The target is a 4'-phosphopantetheinyl transferase domain-containing protein from Streptomyces.

Target sequence: MNHHTTAGPVVRISPPQQCPERDDPRWTDWLTDTERAYAHSLARAEEHLSARKAAKEAAARLLGWPGPPPWQDMEIRRASDEAPTLRVRGALAQWMADHGLANPRISLTHARGYAAALAWFPAGGER

Starting minibinder sequence: ETVYELFLKVRDDPKKVHKILKHIYKAVIEIMELKEKLGYLDPKKVSKILKKAKKNIEKVVNQ

Modelled complex:
């Protein structure tokens, strides 16, 4: 059985009814300490947390990772006034190297309790 | 021309990709609110929402 990536893009949207509260202990499973600290420094932290979780879900799906997303192998980073980026490491980074996959690009947005993420390959990156 | 094909034209422009994401999630929010309000998804209303989203995405691609 061949493992398949998707050509992209992948969209994930988190409705507010499914958004865990900002202090839900499961956030430590899904996000790094850096990601949680960033989100907690902002208004509507739940939306920022959810957008980052959605980005990890979208990226894992795009990459064809089997099973649940490898949450701690991914970190959403945001430089001042720059678009967010995805850092990968560990088993996910090795998976990507084994399959010749480029680092996914991501985009995030949130409003009205909704959080959304898009993950895609740069031109030529999906093979 | 599909939304996927439009996306491919701008996938190296992060600002345009972000605008496309905004139009997609706006459409999804409208559809979810429609389902909650009516208790079902009216195919004609859903089609109208998706058509509007596609037109807005076309405008982003052509900017």
């Amino acid at each position: 059985m061949n493992h398949h990536t998707t050509a992209g893009p992948v969209v994930r949207i988190s409705p507010p009814q499914q958004c865990p509260e900002r202090d839900d202990p499961r956030w430590t499973d899904w996000l790094t300490d850096t990601e949680r600290a960033y989100a907690h420094s902002l208004a509507r932290a739940e939306e920022h947390l959810s957008a980052r979780k959605a980005a990890k879900e979208a990226a894992a799906r795009l990459l064809g990772w089997p099973g649940p997303p490898p949450w701690q192998d991914m970190e959403i980073r945001r430089a001042s006034d720059e678009a967010p980026t995805l850092r990968v490491r560990g088993a996910l980074a090795q998976w990507m190297a084994d399959h010749g996959l480029a680092n996914p690009r991501i985009s995030l947005t949130h409003a009205r309790g909704y959080a959304a993420a898009l993950a895609w390959f740069p031109a030529g990156g999906e093979r | 021309e599909t939304v996927y094909e439009l996306f491919l034209k701008v996938r190296d422009d992060p600002k345009k990709v972000h605008k496309i994401l905004k139009h997609i999630y706006k459409a999804v929010i409208e559809i979810m609110e429609l389902k909650e309000k009516l208790g079902y998804l009216d195919p004609k209303k859903v089609s109208k929402i998706l058509k509007k989203a596609k037109k807005n995405i076309e405008k982003v691609v052509n900017q």

Nothing here has been measured: all structures and all effects on binding are computed predictions.

## Tyr4Phe

The predicted change in binding for Tyr4Phe, in the binder's first helix, is negligible. The tyrosine lies against target Gly8 and Pro9, and phenylalanine keeps both contacts while also reaching target Ala7. The hydroxyl therefore seems to contribute little. The starting design remains the parent, the best design so far, on which each new candidate is built.

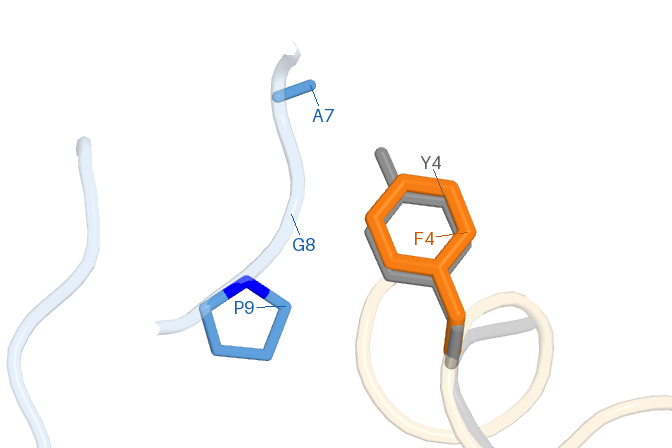
Tyr4Phe beside target Ala7, Gly8 and Pro9, with the old side chain in gray, the new one in orange and target residues in blue. In every panel, a dashed line is a polar contact in that particular model; the discussion ignores those that don't recur across predictions.

## Lys44Glu

Given Lys44Glu, in the binder's third helix, the candidate is expected to match the parent in binding the target. Neither side chain makes lasting contact with the target, which probably explains why reversing the charge is tolerated. Elsewhere, binder Tyr25 gains contact with target His110 and hydrogen bonds to the backbone of Ala111 and Tyr114, while binder Leu21 and Ile24 lose touch with target Ala116 and Val11, respectively. These shifts bring no net benefit, and the substitution is not kept.

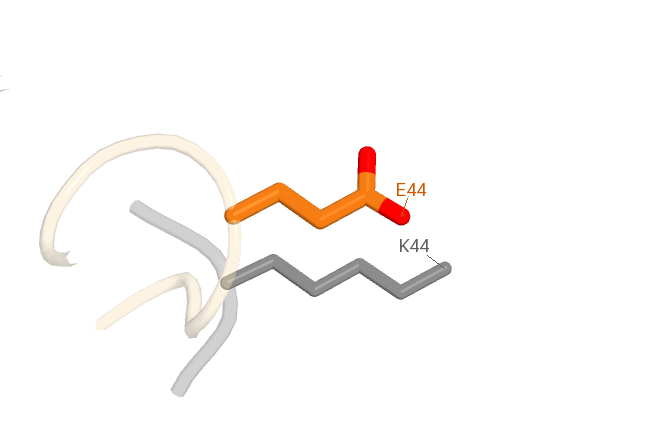
Lys44Glu, with no target residue near enough to be drawn.

## Lys26Ile

If we introduce Lys26Ile into the binder's second helix, predicted binding holds steady. This helix supplies much of the interface, but neither lysine nor isoleucine at this position engages the target consistently. The added hydrophobic surface apparently has nothing to settle against, and the parent keeps its lysine.

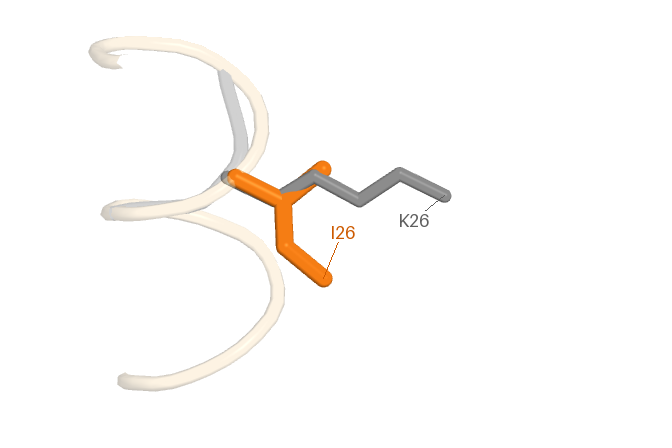
Lys26Ile, with no target residue within drawing range.

## Tyr4Gln

For the binder substitution Tyr4Gln, computed binding is essentially unchanged. The ring's packing against target Gly8 and Pro9 gives way to a hydrogen bond from the glutamine amide to the Gly8 backbone. Binder Phe7 also picks up target Leu118, and binder Arg11 bonds to the backbone of target Phe121. Position 4 thus seems to accept either an aromatic or a polar contact. The parent stays as it is.

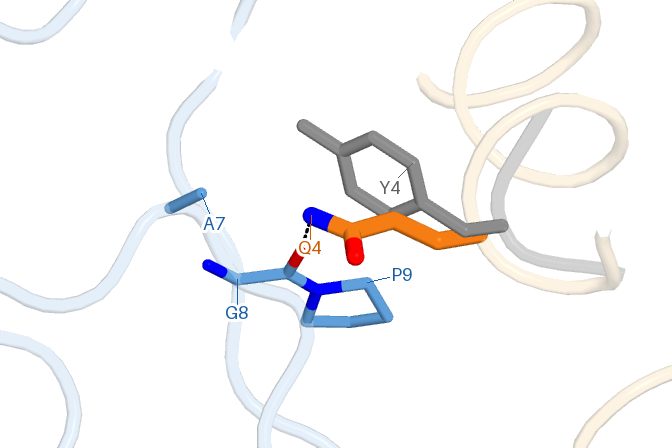
Tyr4Gln next to target Ala7, Gly8 and Pro9.

## Pro14Ile

With Pro14Ile, at the start of the binder's second helix, the candidate is expected to fall far short of the parent in binding. The proline has no persistent target contact, yet the isoleucine variant cannot be placed reliably on the target, so contacts do not explain the loss. One possibility is that proline, which restricts the backbone and often suits the first turn of a helix, helps set the angle between the binder's first two helices. The substitution is dropped.

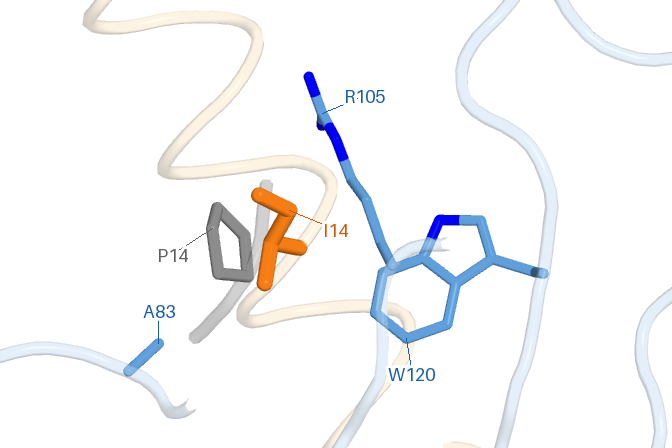
Pro14Ile overlaid on the parent's pose, near target Ala83, Arg105 and Trp120.

## Pro14Leu

Introducing Pro14Leu at the same binder position gives much looser predicted binding. Again, replacing a residue with no regular partner on the target leaves the bound arrangement uncertain. Leucine lacks isoleucine's beta branch and generally suits helices, so branching alone is an unlikely cause. Both results could reflect the loss of proline's rigidity or a poor fit for a larger hydrophobic group. The parent retains Pro14.

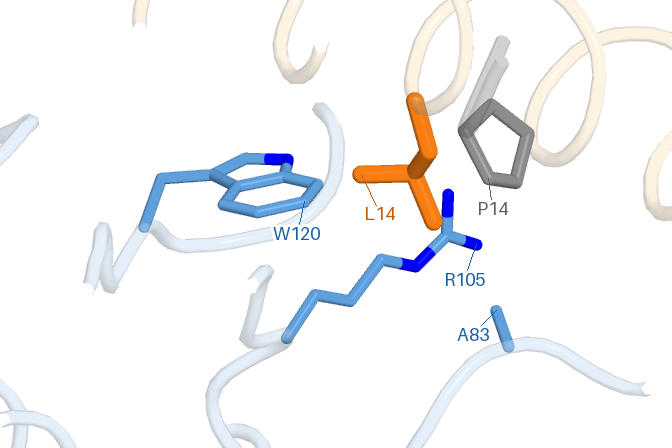
Pro14Leu overlaid on the parent's pose, with target Ala83, Arg105 and Trp120.

## Arg11Phe

The modelled effect of Arg11Phe, in the loop after the binder's first helix, is a large decrease in binding. In the parent, the arginine makes a backbone hydrogen bond to target Trp120, lies along Trp120, Pro122 and Ala123, and forms a salt bridge with Glu126. The phenylalanine candidate has no dependable placement from which to read new contacts. A rigid, neutral ring cannot pair with glutamate and may follow this target loop less well than a flexible chain does. Arginine stays.

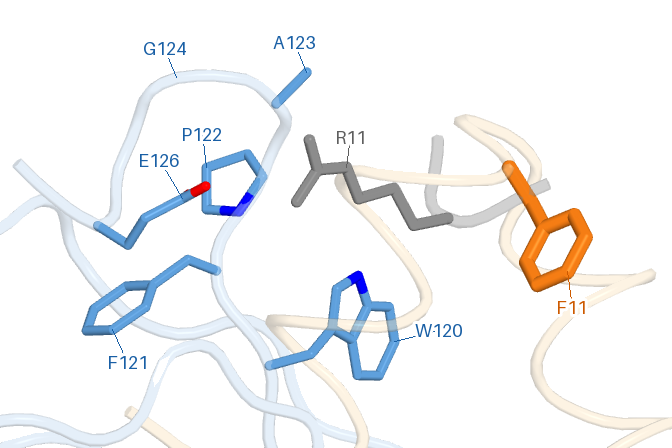
Arg11Phe superimposed on the parent's pose, beside target Trp120, Phe121, Pro122, Ala123 and Glu126.

## Phe7Ile

Given Phe7Ile, in the binder's first helix, the candidate is expected to surpass the parent in binding. Phenylalanine touches target Pro9 and Trp120, whereas isoleucine keeps Pro9 and exchanges Trp120 for Leu118. Binder Leu8 now meets target Pro9 as well, and binder Arg11 gains a hydrogen bond to the backbone of target Pro122 while giving up its packing against Trp120.

The smaller, branched side chain plausibly fits the aliphatic patch of proline and leucine better, letting its neighbours settle against the target. This candidate becomes the parent.

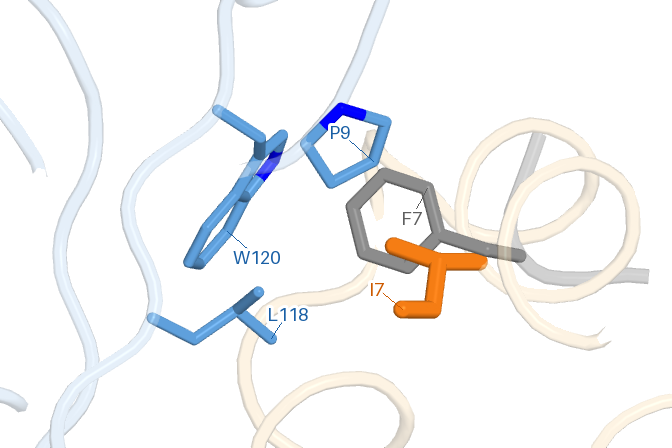
Phe7Ile among target Pro9, Leu118 and Trp120.

## His18Leu

If we add His18Leu to the new parent's second helix, the prediction is much looser binding. The histidine forms a hydrogen bond with target Ser107, while leucine only grazes Ser107, Leu108 and Thr109. Binder Arg11 also loses its bond to the target Pro122 backbone, although it regains packing on Trp120 and binder Lys22 reaches target Thr109. This stretch of target strand offers hydroxyls and backbone groups, so the likely cost is the removal of a polar partner that leucine cannot replace. His18 is retained.

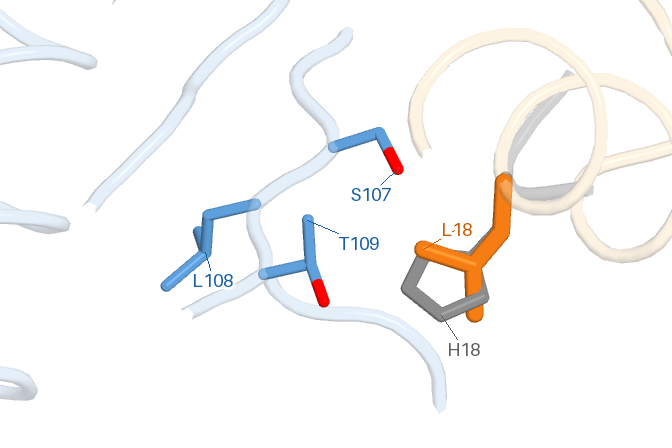
His18Leu opposite target Ser107, Leu108 and Thr109.

## Tyr25Leu

For Tyr25Leu, midway along the binder's second helix, the computed change is a large increase in binding. Tyrosine in the parent rests on target Thr109, His110, Ala111 and Ala116. Leucine keeps these except Ala111 and adds Tyr114. Contacts also appear on either side along the helix: binder His18 bonds to the backbone of target Leu108, binder Lys22 meets target Thr109, and binder Ile29 meets target Ala111.

That spread suggests the bulky ring holds the helix slightly off the target's strands, while a compact hydrophobic residue lets it lie closer. The candidate, carrying both Phe7Ile and Tyr25Leu, becomes the parent.

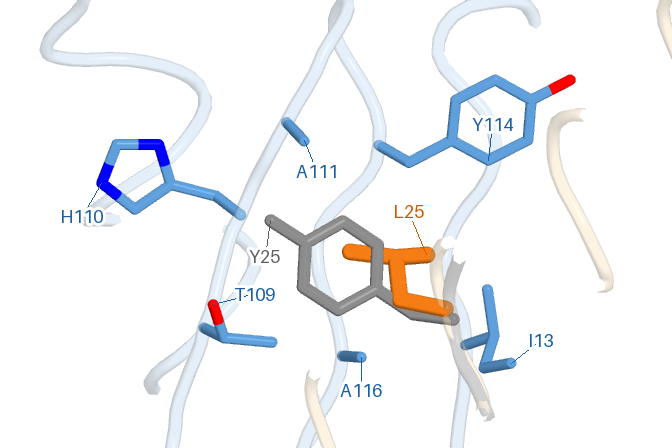
Tyr25Leu with target Ile13, Thr109, His110, Ala111, Tyr114 and Ala116.

## Leu8Val

With Leu8Val, in the binder's first helix, the candidate is expected to bind about as well as the parent. The shorter valine still reaches target Pro9, preserving the local nonpolar contact. Binder Arg11 loses its hydrogen bonds to the backbone of target Phe121 and Pro122, along with its packing against Pro122, which suggests that these particular arginine contacts are dispensable. The substitution is not carried forward.

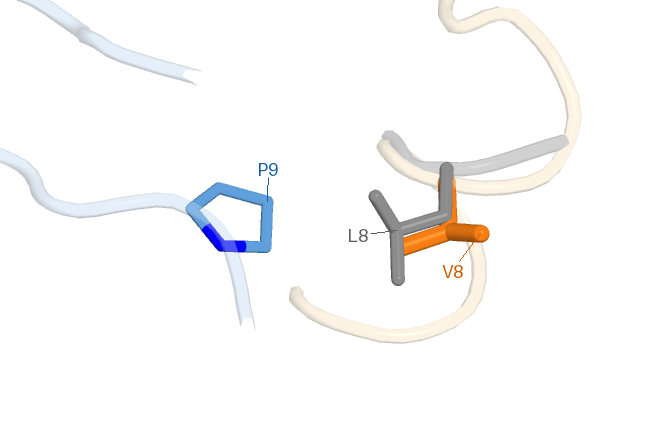
Leu8Val against target Pro9.

## Lys45Ser

Introducing Lys45Ser into the binder's third helix leaves modelled binding steady. Neither the long, charged lysine nor the small, neutral serine holds a contact with the target. As with neighbouring position 44, the side chain appears to matter little to the interface, and the parent is unchanged.

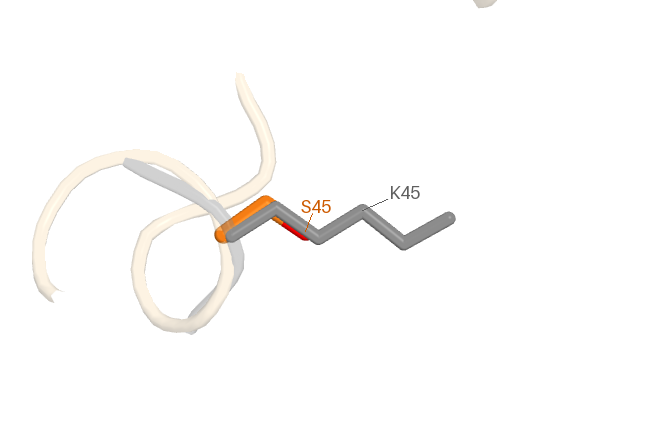
Lys45Ser, with no target residue close enough to show.

## Ile24Met

The predicted effect of Ile24Met, in the binder's second helix, is no appreciable change in binding. Both side chains sit against target Val11, so a flexible methionine seems to cover this nonpolar spot about as well as a branched isoleucine. Binder Val17 loses contact with target Leu118 at no evident cost. The parent keeps Ile24.

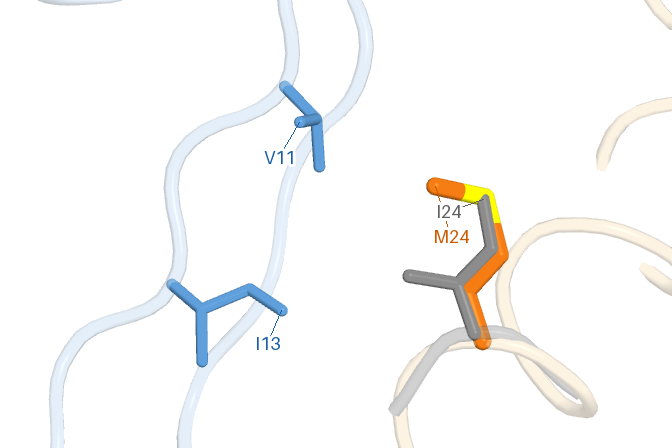
Ile24Met beside target Val11 and Ile13.

## Val17Arg

Given Val17Arg, early in the binder's second helix, the candidate is expected to bind far more weakly than the parent. Valine nestles against target Leu118 and Trp120. Arginine keeps only Trp120 and brings its positive charge close to target Arg105.

The binder also shifts on the target. Its Tyr4 and Ile7 leave target Pro9, and Ile7 leaves Leu118, while binder His18 meets target Ala83 and Pro84 and binder Leu21 meets target Trp120. Charge repulsion and extra bulk in a hydrophobic site probably drive this displacement. The substitution is discarded.

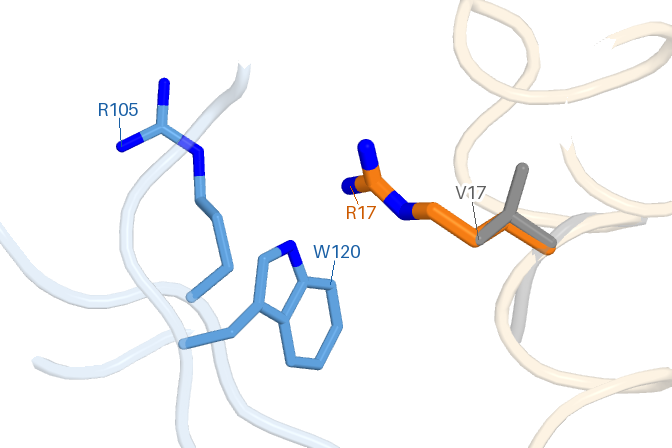
Val17Arg with the parent laid onto the candidate's pose, near target Arg105 and Trp120.

## Val17Leu

If we introduce Val17Leu at the same binder position, predicted binding stays level. Leucine preserves valine's contacts with target Leu118 and Trp120, although binder Arg11 loses its hydrogen bond to the target Pro122 backbone. The site seems to have room for a slightly larger nonpolar group, which points to arginine's charge or much greater length as its difficulty. Valine remains in the parent.

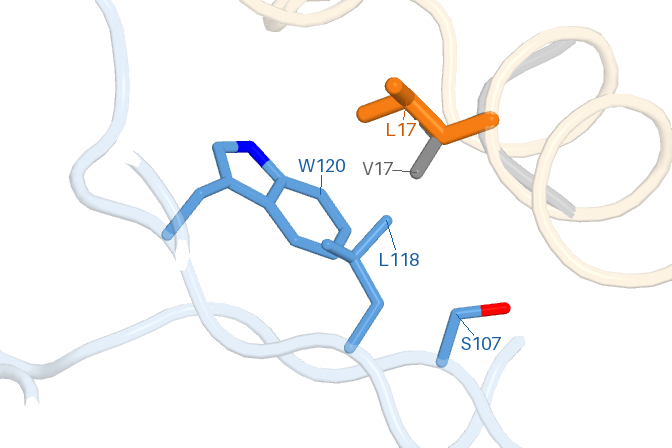
Val17Leu next to target Ser107, Leu118 and Trp120.

## Lys22Tyr

For Lys22Tyr, in the binder's second helix, the computed difference in binding is negligible. Lysine leans on target Thr109, whereas tyrosine only brushes it. The ring finds no new partner, and the fading of the contact without a penalty suggests a peripheral position. The substitution is not adopted.

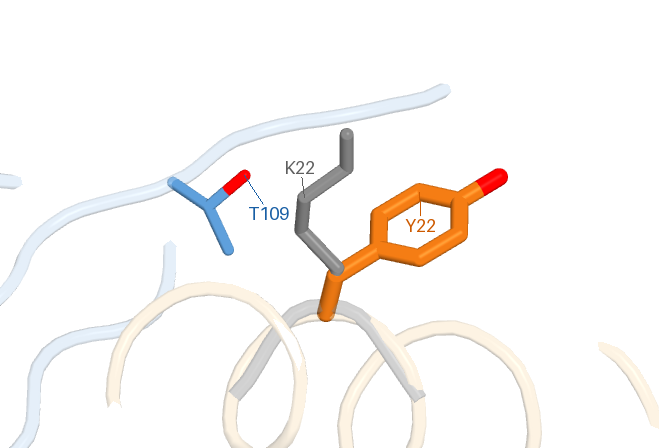
Lys22Tyr beside target Thr109.

## The resulting design

The best design overall combines Phe7Ile and Tyr25Leu. It is predicted to bind far better than the starting design, and its interface is modelled with confidence.

Final sequence: ETVYELILKVRDDPKKVHKILKHILKAVIEIMELKEKLGYLDPKKVSKILKKAKKNIEKVVNQ

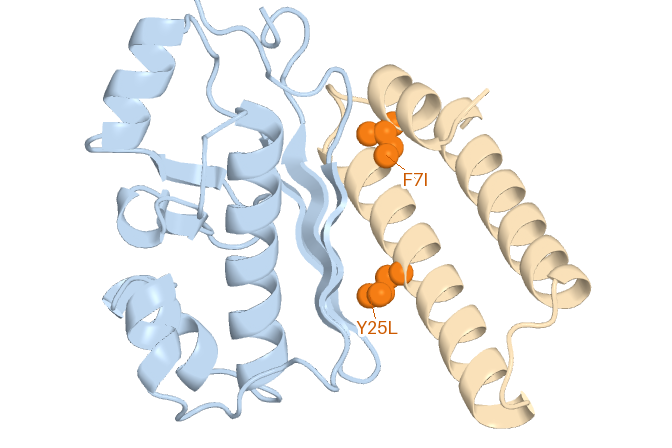
The whole final complex, with the target in pale blue, the binder in pale orange and the substituted side chains, Ile7 and Leu25, as orange spheres.

The predictions favor a helix laid along the target's strands, with medium-sized aliphatic side chains facing them. Binder Leu21 spans target Ser107 to Thr109 and Ala116 to Leu118, while binder Leu25 covers target Thr109, His110, Tyr114 and Ala116. From the first helix, binder Ile7 meets target Pro9 and Leu118. At both positions 7 and 25, the aliphatic residue is favored over the larger aromatic one, most strongly at 25. Binder position 17 accepts valine or leucine against target Leu118 and Trp120, and position 24 accepts isoleucine or methionine against target Val11.

Further along, binder Val28 touches target Ile13, binder Ile29 and Met32 meet target Tyr114, and binder Glu33 forms a salt bridge with target Arg112. These binder positions, like Leu21, are never varied, so their preferences remain untested.

Around this nonpolar face, the predictions favor keeping binder His18 for its hydrogen bonds to target Ser107 and the Leu108 backbone, binder Arg11 for its reach from target Trp120 to Glu126, and binder Pro14 despite its lack of steady contact. The hydrophobic replacements tried at these positions are all strongly disfavored, as is an arginine at binder position 17, next to target Arg105. The substitutions tried at binder positions 4, 8, 22, 26, 44 and 45 are tolerated but offer no predicted gain.